Interviewer: What is the target?

Designer: It is a DUF4332 domain-containing protein from Cyanophyceae, the cyanobacteria, and our sequence may be just one domain of it. The binder is a nanobody.

Interviewer: Here is the target sequence: MTNLQNIPKNSHPLSQLPGIPQEMADKFAASNLTHTHTLLQHCSTPQATETLAHQLQITPPQLKKWVVMANLAQLPSVGCEYCGLLLHAGIISPSQLAQTPFPRLHQQIIRLQVATTRRRDLAPSLQAVQKWVKEARSLVQQS

And here is the starting nanobody: QVQLVESGGGLVQPGRSLRLSCAASGYTFSLAYLAWYRQAPGKQRELVASINLDGITIYADSVKGRFTISRDNGKNTVYLQMNSLKPEDTAVYYCNVGLFDYWGQGTQVTVSS

A model of the two together, with the target as the first chain:
Amino acid sequence: MTNLQNIPKNSHPLSQLPGIPQEMADKFAASNLTHTHTLLQHCSTPQATETLAHQLQITPPQLKKWVVMANLAQLPSVGCEYCGLLLHAGIISPSQLAQTPFPRLHQQIIRLQVATTRRRDLAPSLQAVQKWVKEARSLVQQS
Amino acid sequence: QVQLVESGGGLVQPGRSLRLSCAASGYTFSLAYLAWYRQAPGKQRELVASINLDGITIYADSVKGRFTISRDNGKNTVYLQMNSLKPEDTAVYYCNVGLFDYWGQGTQVTVSS
């Protein structure tokens, strides 16, 4: 079924979130949760997140992982490409990202990349990370 | 805000062990990046060990094989098991959550004969 709602700029299909199993994407779709913005709307409070997790038959921490990724993906330069990297580097919200010194975040990303892939050259540049932090600050100021 | 309470430090002889604990509150602990840093007098604070939400650990070369970081999400607590302690490990040890620039009092570890 096709949703008739307008899709906001910077909303992405949930199926594009890094590491999401097809089975899980199908569960979201069956509940009419097809995009990052609709997931965020349904998970606006901790209680709502727990309720949805129980409805989807997954643990609340597992659902919150995807809610965090959805929230970070709304930043244009982060998107679905980098929301997972940010989560695994220790960033769980745009508000936290906005408060994080970008050189320190870049250093943590380098450490993580070396630990997992041994490829420093694949890590985002310092300038890319700076842009993510600036976008997060702008988002927080608008709210 | 995040609240961090480090404990478990003390004065010990070389070759002995200590276990540091850090209780954290005010943060979504199960998703958190957790780390131990240390700062010796006159030196910059340095990363000792870290663990992410998936359990990926990072250790400073100077402590590999001797120190182990772990987390207990049920107790909102991160640990540092320090074995085979050396005088060079003498420092104030700090825990850190989520890359925030919050530093508590820390816990003193002194290794001397």

What is the site like?

Designer: It is mostly helical, with some loop. The target's Lys64, Lys65, Arg104 and Arg111 supply positive charge, while Leu87, Ile91 and Leu112 offer nonpolar surface. Numbering runs sequentially along each chain, without an antibody scheme. All structures and binding effects here are computed, and none is measured.

Interviewer: The first round makes Ser30→Asp in the binder's CDR1. What happens?

Designer: The variant is a better predicted binder and becomes the working design. Serine only grazes the target's Pro61, whereas aspartate forms a salt bridge with its Lys64. That charge pairing may be what helps in this design.

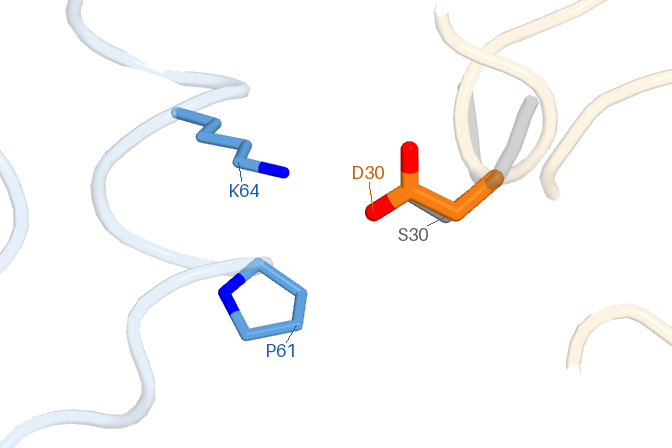
Ser30→Asp beside the target's Pro61 and Lys64, with the old side chain gray, the new one orange and target residues blue. Each close-up shows one of several predicted models, with close polar atoms joined by dashes; the text counts only contacts that most of the models share.

Interviewer: What about Asp54→Leu in CDR2?

Designer: It is predicted to bind far more weakly, so Asp54 stays. The aspartate makes a salt bridge with the target's Lys65 and a hydrogen bond to its His88. Leucine's side chain can do neither, which may be the trouble, but the variant cannot be placed reliably enough to read its contacts.

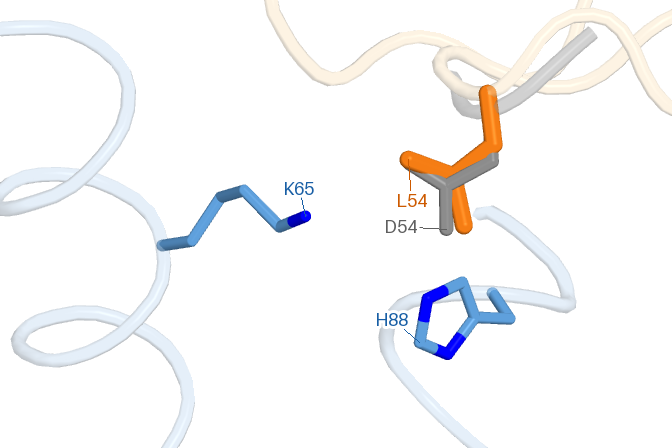
Asp54→Leu, laid onto the earlier design's pose, near the target's Lys65 and His88.

Interviewer: How do Leu53→Phe in CDR2 and Phe100→Thr in CDR3 fare together?

Designer: They give a better predicted binder, and both are kept. Phe53 meets the same target residues as leucine: Lys65, Leu87 and His88. Thr100 largely gives up phenylalanine's contacts with the target's Gln96, Gln99 and Arg104. Elsewhere, the binder's Asp30, Tyr33 and Leu99 gain packing, while Tyr27 and Tyr33 lose hydrogen bonds and Asp54 its salt bridge. The interface may be settling differently, but neither substitution can take the credit alone.

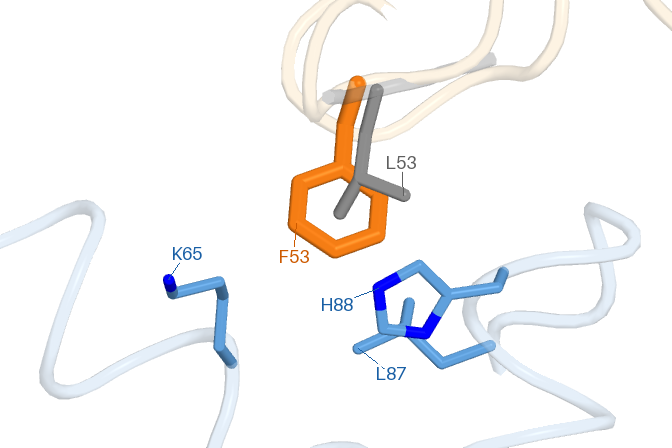
Leu53→Phe with the target's Lys65, Leu87 and His88.

Interviewer: And Thr57→Phe in CDR2 with Leu99→Glu in CDR3?

Designer: Predicted binding is much weaker, and both are dropped. Thr57 only brushes the target's Ala115, and phenylalanine finds no lasting contact. Leu99 nestles among the target's Ile91, Thr100, Arg104, Leu105 and Gln108. Glutamate gains a salt bridge to Arg104, and hydrogen bonds appear elsewhere, but of that packing only Gln108 remains. Losing nonpolar contact is a plausible cost, though Phe57 could contribute.

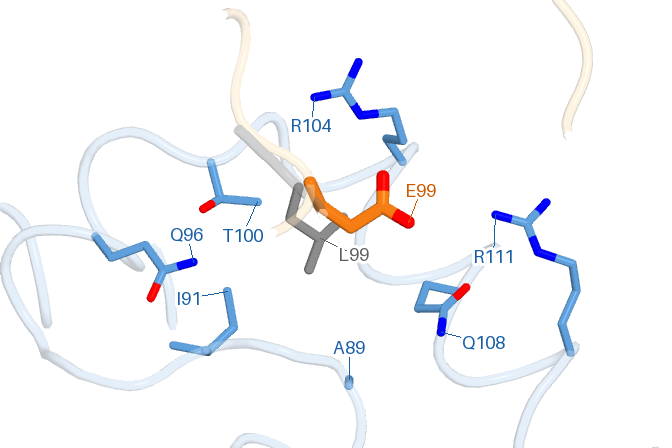
Leu99→Glu amid the target's Ile91, Thr100, Arg104 and Gln108.

Interviewer: What does Leu31→Arg do in CDR1?

Designer: It makes a far poorer predicted binder, so leucine remains. Leu31 rests against the target's Lys64 and Leu87. The variant has no trustworthy modelled position, so I can only infer that a positive charge is unwelcome beside a lysine and a nonpolar patch.

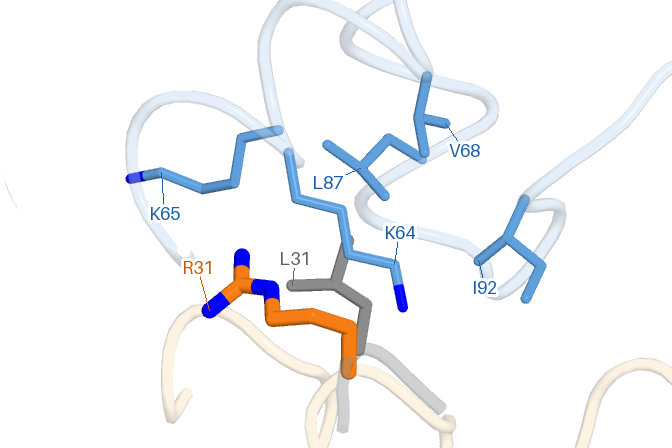
Leu31→Arg, superimposed on the earlier design's pose, near the target's Lys64, Lys65, Val68 and Leu87.

Interviewer: Next is Phe53→Leu with Ile58→Leu, both in CDR2.

Designer: The pair is predicted to bind more weakly and is set aside. Position 53 keeps its partners, while Leu58 holds the target's Arg111 but loses Ala115. The binder's Asp54 regains its polar contacts, yet the packing that Asp30, Tyr33 and Leu99 acquired in the third round disappears. Either substitution could be responsible.

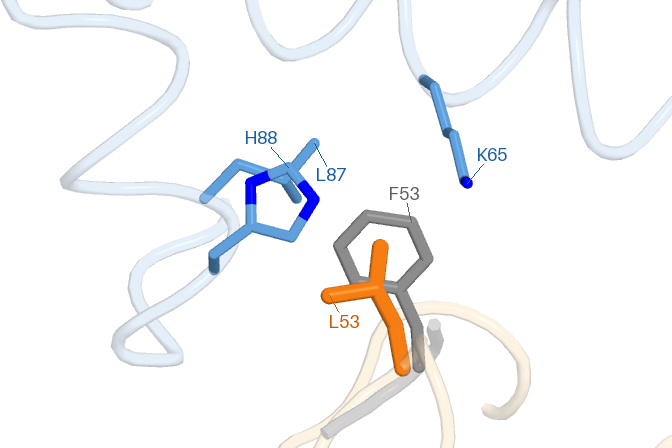
Phe53→Leu against the target's Lys65, Leu87 and His88.

Interviewer: What if Phe53→Leu comes with Asp101→Phe in CDR3?

Designer: That is also a poorer predicted binder, leaving the working design unchanged. Asp101 is only just in reach of the target's Arg104 here, and phenylalanine lies against its Pro101 instead. Leu53 keeps the same neighbours. Despite some new contacts, the same packing by the binder's Asp30, Tyr33 and Leu99 vanishes. This hints that phenylalanine supports that arrangement better than leucine, although neither round isolates it.

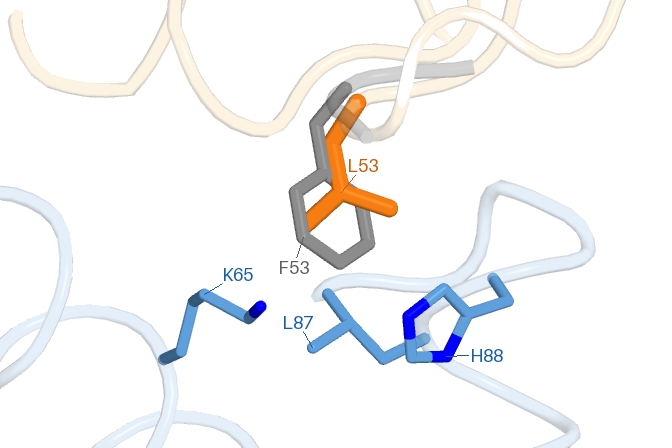
Phe53→Leu, with the target's Lys65, Leu87 and His88 drawn.

Interviewer: How about Tyr33→Leu in CDR1?

Designer: This one is predicted to bind more tightly and becomes the working design. Tyrosine spans the target's His88, Ala89, Gly90 and Gln108, while leucine touches just Gly90 and Gln108. The binder's Leu99 loses the target's Ile91, but Ser50 gains a hydrogen bond to Gln108, Ile58 reaches Leu112, and Gly98 bonds through its backbone to Gln96. A smaller side chain may let its neighbours sit closer.

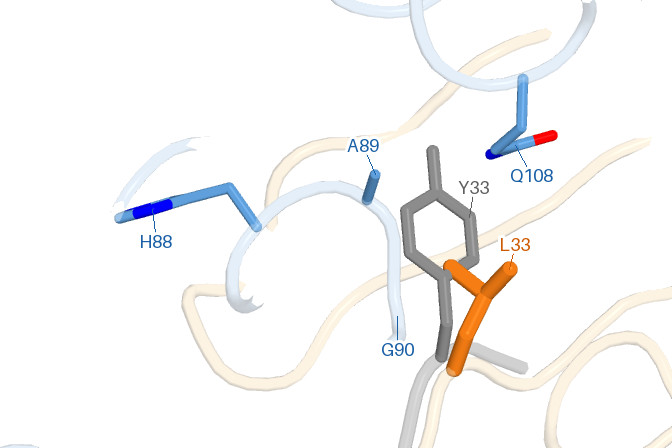
Tyr33→Leu beside the target's His88, Ala89, Gly90 and Gln108.

Interviewer: And Leu33→Phe at the same position?

Designer: Predicted binding weakens, so Leu33 stays. Both side chains touch the target's Gly90 and Gln108, so the contacts don't explain it. Since leucine outdoes both aromatics, I infer that a flat, bulky ring fits less comfortably here.

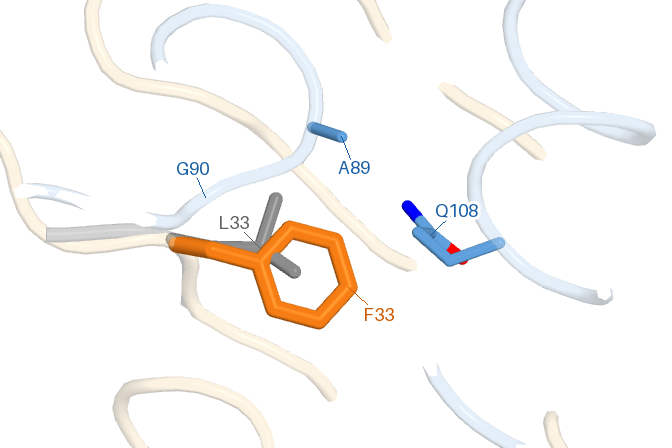
Leu33→Phe near the target's Ala89, Gly90 and Gln108.

Interviewer: What comes of Leu99→Gln in CDR3?

Designer: It is a poorer predicted binder and is discarded. Glutamine keeps the backbone hydrogen bond to the target's Arg104 and adds a bond to the backbone of Ala89. However, it loses leucine's packing against Thr100, Arg104, Leu105 and Gln108, and the binder's Leu33 comes off Gly90. As with glutamate, a polar bond seems a poor trade for filling this space.

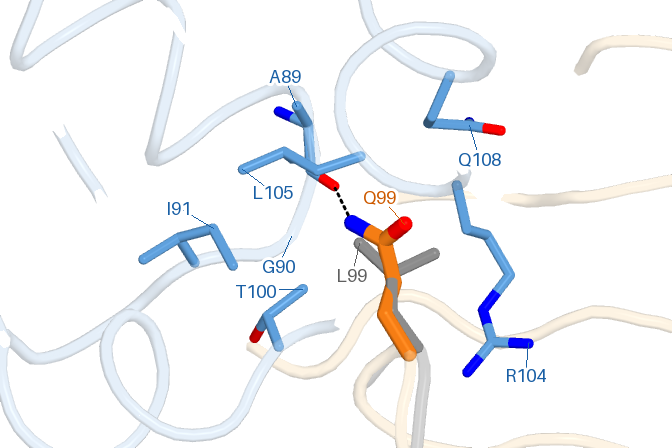
Leu99→Gln among the target's Ala89, Thr100, Arg104, Leu105 and Gln108.

Interviewer: What about Ile58→Val in CDR2?

Designer: Predicted binding is about the same, and the working design keeps isoleucine. Valine, one carbon smaller, still lies against the target's Arg111 but no longer reaches Leu112. That extra reach appears to matter little.

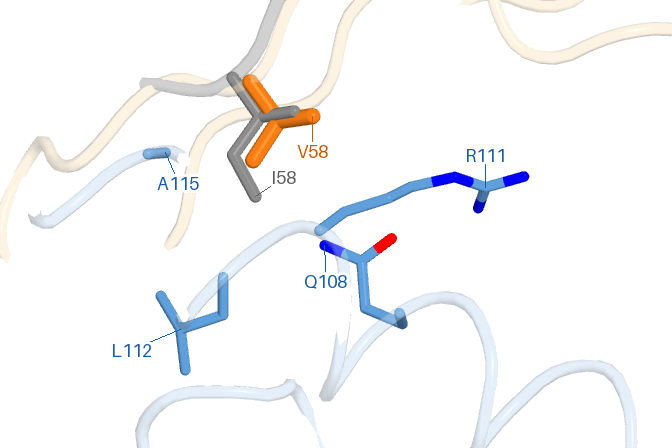
Ile58→Val beside the target's Arg111 and Leu112.

Interviewer: And Asn52→Thr, also in CDR2?

Designer: It makes no real difference to predicted binding, so Asn52 stays. Asparagine hydrogen-bonds to the backbone of the target's His88, while threonine simply rests against that residue. The binder's Asp54 gains a bond to His88 and Leu31 reaches Val68, while Leu99 loses packing with Arg104. These changes may roughly cancel.

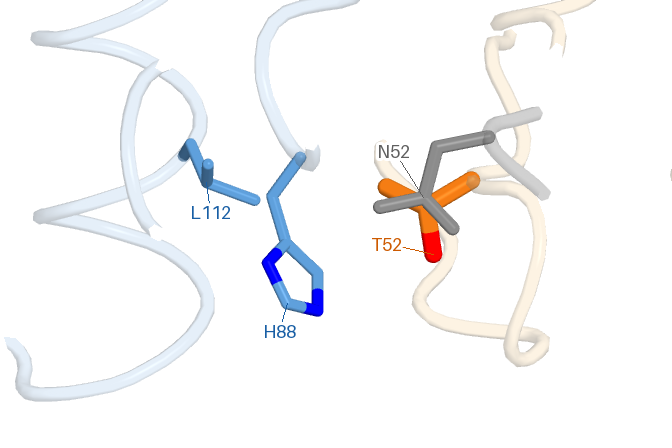
Asn52→Thr with the target's His88 and Leu112.

Interviewer: How does CDR3 take Thr100→Trp with Asp101→Ala?

Designer: The result is a better predicted binder, and both enter the working design. Thr100's backbone hydrogen bond to the target's Arg104 gives way to tryptophan lying against that arginine. Asp101 has a salt bridge to Arg104 by this stage, and alanine makes no stable contact. The binder's Leu99 lets go of Arg104 but recovers Ile91, and Leu31 gains Leu87. A broad aromatic ring pairs well with arginine, which could explain the gain, but the substitutions are not tested separately.

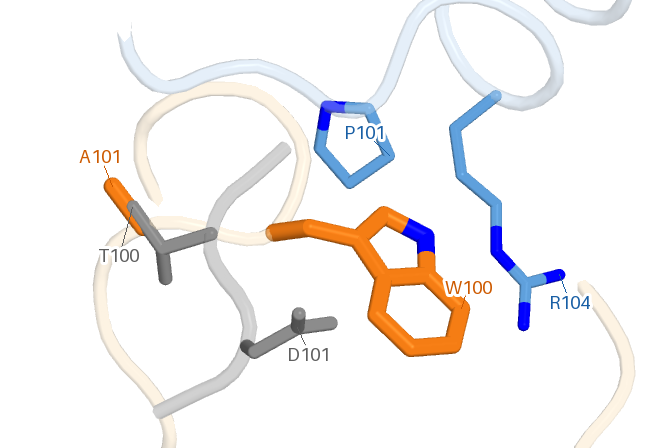
Thr100→Trp and Asp101→Ala near the target's Pro101 and Arg104.

Interviewer: What follows from Ser50→Asn with Phe53→Glu in CDR2?

Designer: Predicted binding is essentially level, and neither is adopted. Asn50 preserves serine's hydrogen bond to the target's Gln108. Glu53 keeps phenylalanine's contacts with Lys65, Leu87 and His88, and adds a hydrogen bond to His88. The binder's Asp54 recovers its salt bridge, while Leu31 and Leu99 lose some packing. So a ring at 53 is not essential, at least alongside Asn50, perhaps because polar contacts compensate.

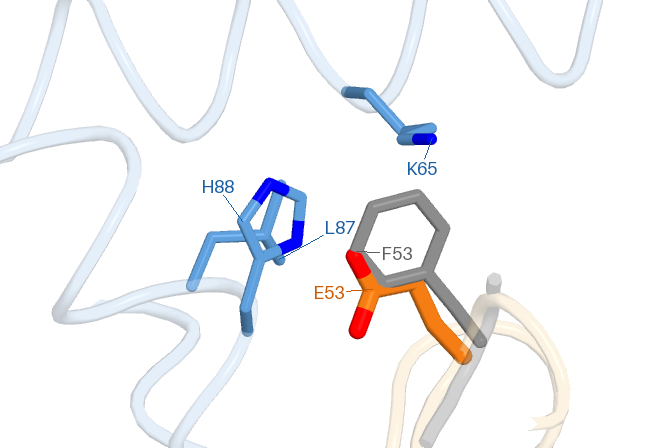
Phe53→Glu beside the target's Lys65, Leu87 and His88.

Interviewer: And Leu31→Met in CDR1 with Ile58→Glu in CDR2?

Designer: That variant is predicted to bind much more weakly and is dropped. Methionine keeps the target's Lys64 and Leu87, trading Val68 for Lys65. Glu58 loses isoleucine's hold on Arg111 and Leu112 and forms no salt bridge in return. The binder's Ser50 also loses its hydrogen bond, and Ile56 comes off Leu112. I suspect the glutamate, though methionine may share the blame.

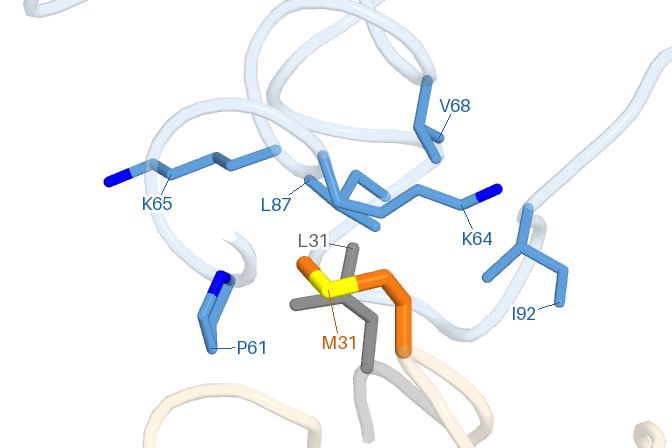
Leu31→Met near the target's Lys64, Lys65, Val68 and Leu87.

Interviewer: What does Asp30→Ser do in CDR1?

Designer: Predicted binding is about unchanged, and Asp30 is retained. The salt bridge to the target's Lys64 disappears, leaving serine in faint contact with Pro61. Aspartate's advantage in the first round therefore seems to depend on the surrounding design.

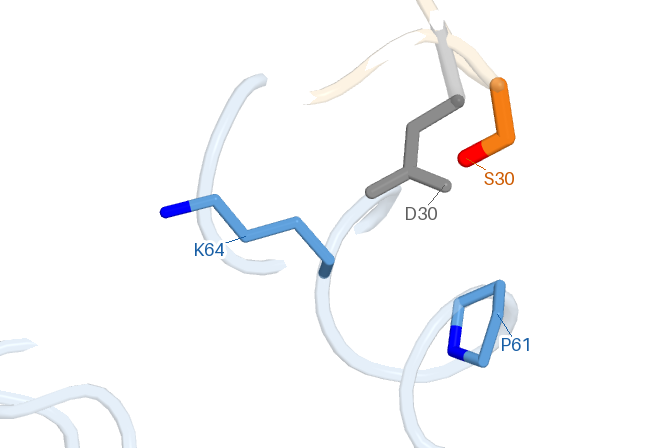
Asp30→Ser with the target's Pro61 and Lys64.

Interviewer: Which design comes out best overall?

Designer: The one carrying Ser30→Asp, Tyr33→Leu, Leu53→Phe, Phe100→Trp (by way of threonine) and Asp101→Ala. It is a far better predicted binder than the start, with a confidently modelled interface.

Its sequence is: QVQLVESGGGLVQPGRSLRLSCAASGYTFDLALLAWYRQAPGKQRELVASINFDGITIYADSVKGRFTISRDNGKNTVYLQMNSLKPEDTAVYYCNVGLWAYWGQGTQVTVSS

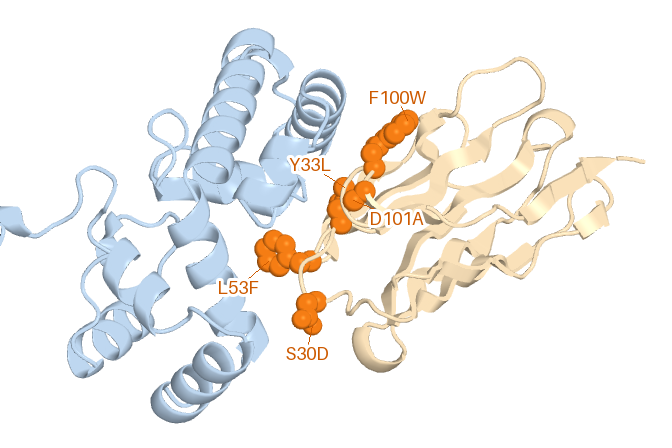
The whole final complex, with the target pale blue, the binder pale orange and side chains that differ from the start as orange spheres.

Interviewer: So what does this target want from a binder?

Designer: The predictions favor well-fitted nonpolar side chains, despite the site's positive charge. On the binder, that means leucine at 31 against the target's Lys64, Val68 and Leu87, at 33 against Gly90 and Gln108, and at 99 against Ile91 and Leu105. Isoleucine or valine suits 58, beside the target's Arg111, with the binder's Leu47 and Ile56 extending that patch. Tryptophan at 100, paired with alanine at 101, is favored over the target's Arg104. Phenylalanine suits 53, by the target's Leu87 and His88, though glutamate is tolerated alongside Asn50.

The binder's Ser50, Asn52 and Gly98 backbone add hydrogen bonds, with threonine acceptable at 52. Asp54 is worth keeping over leucine, even though its contacts come and go, while Asp30 is optional in the final design.

The predictions argue against arginine at 31, aromatic rings at 33, polar replacements at 99 and probably glutamate at 58. Above all, they discourage giving up good packing just to put an acid near one of the target's arginines.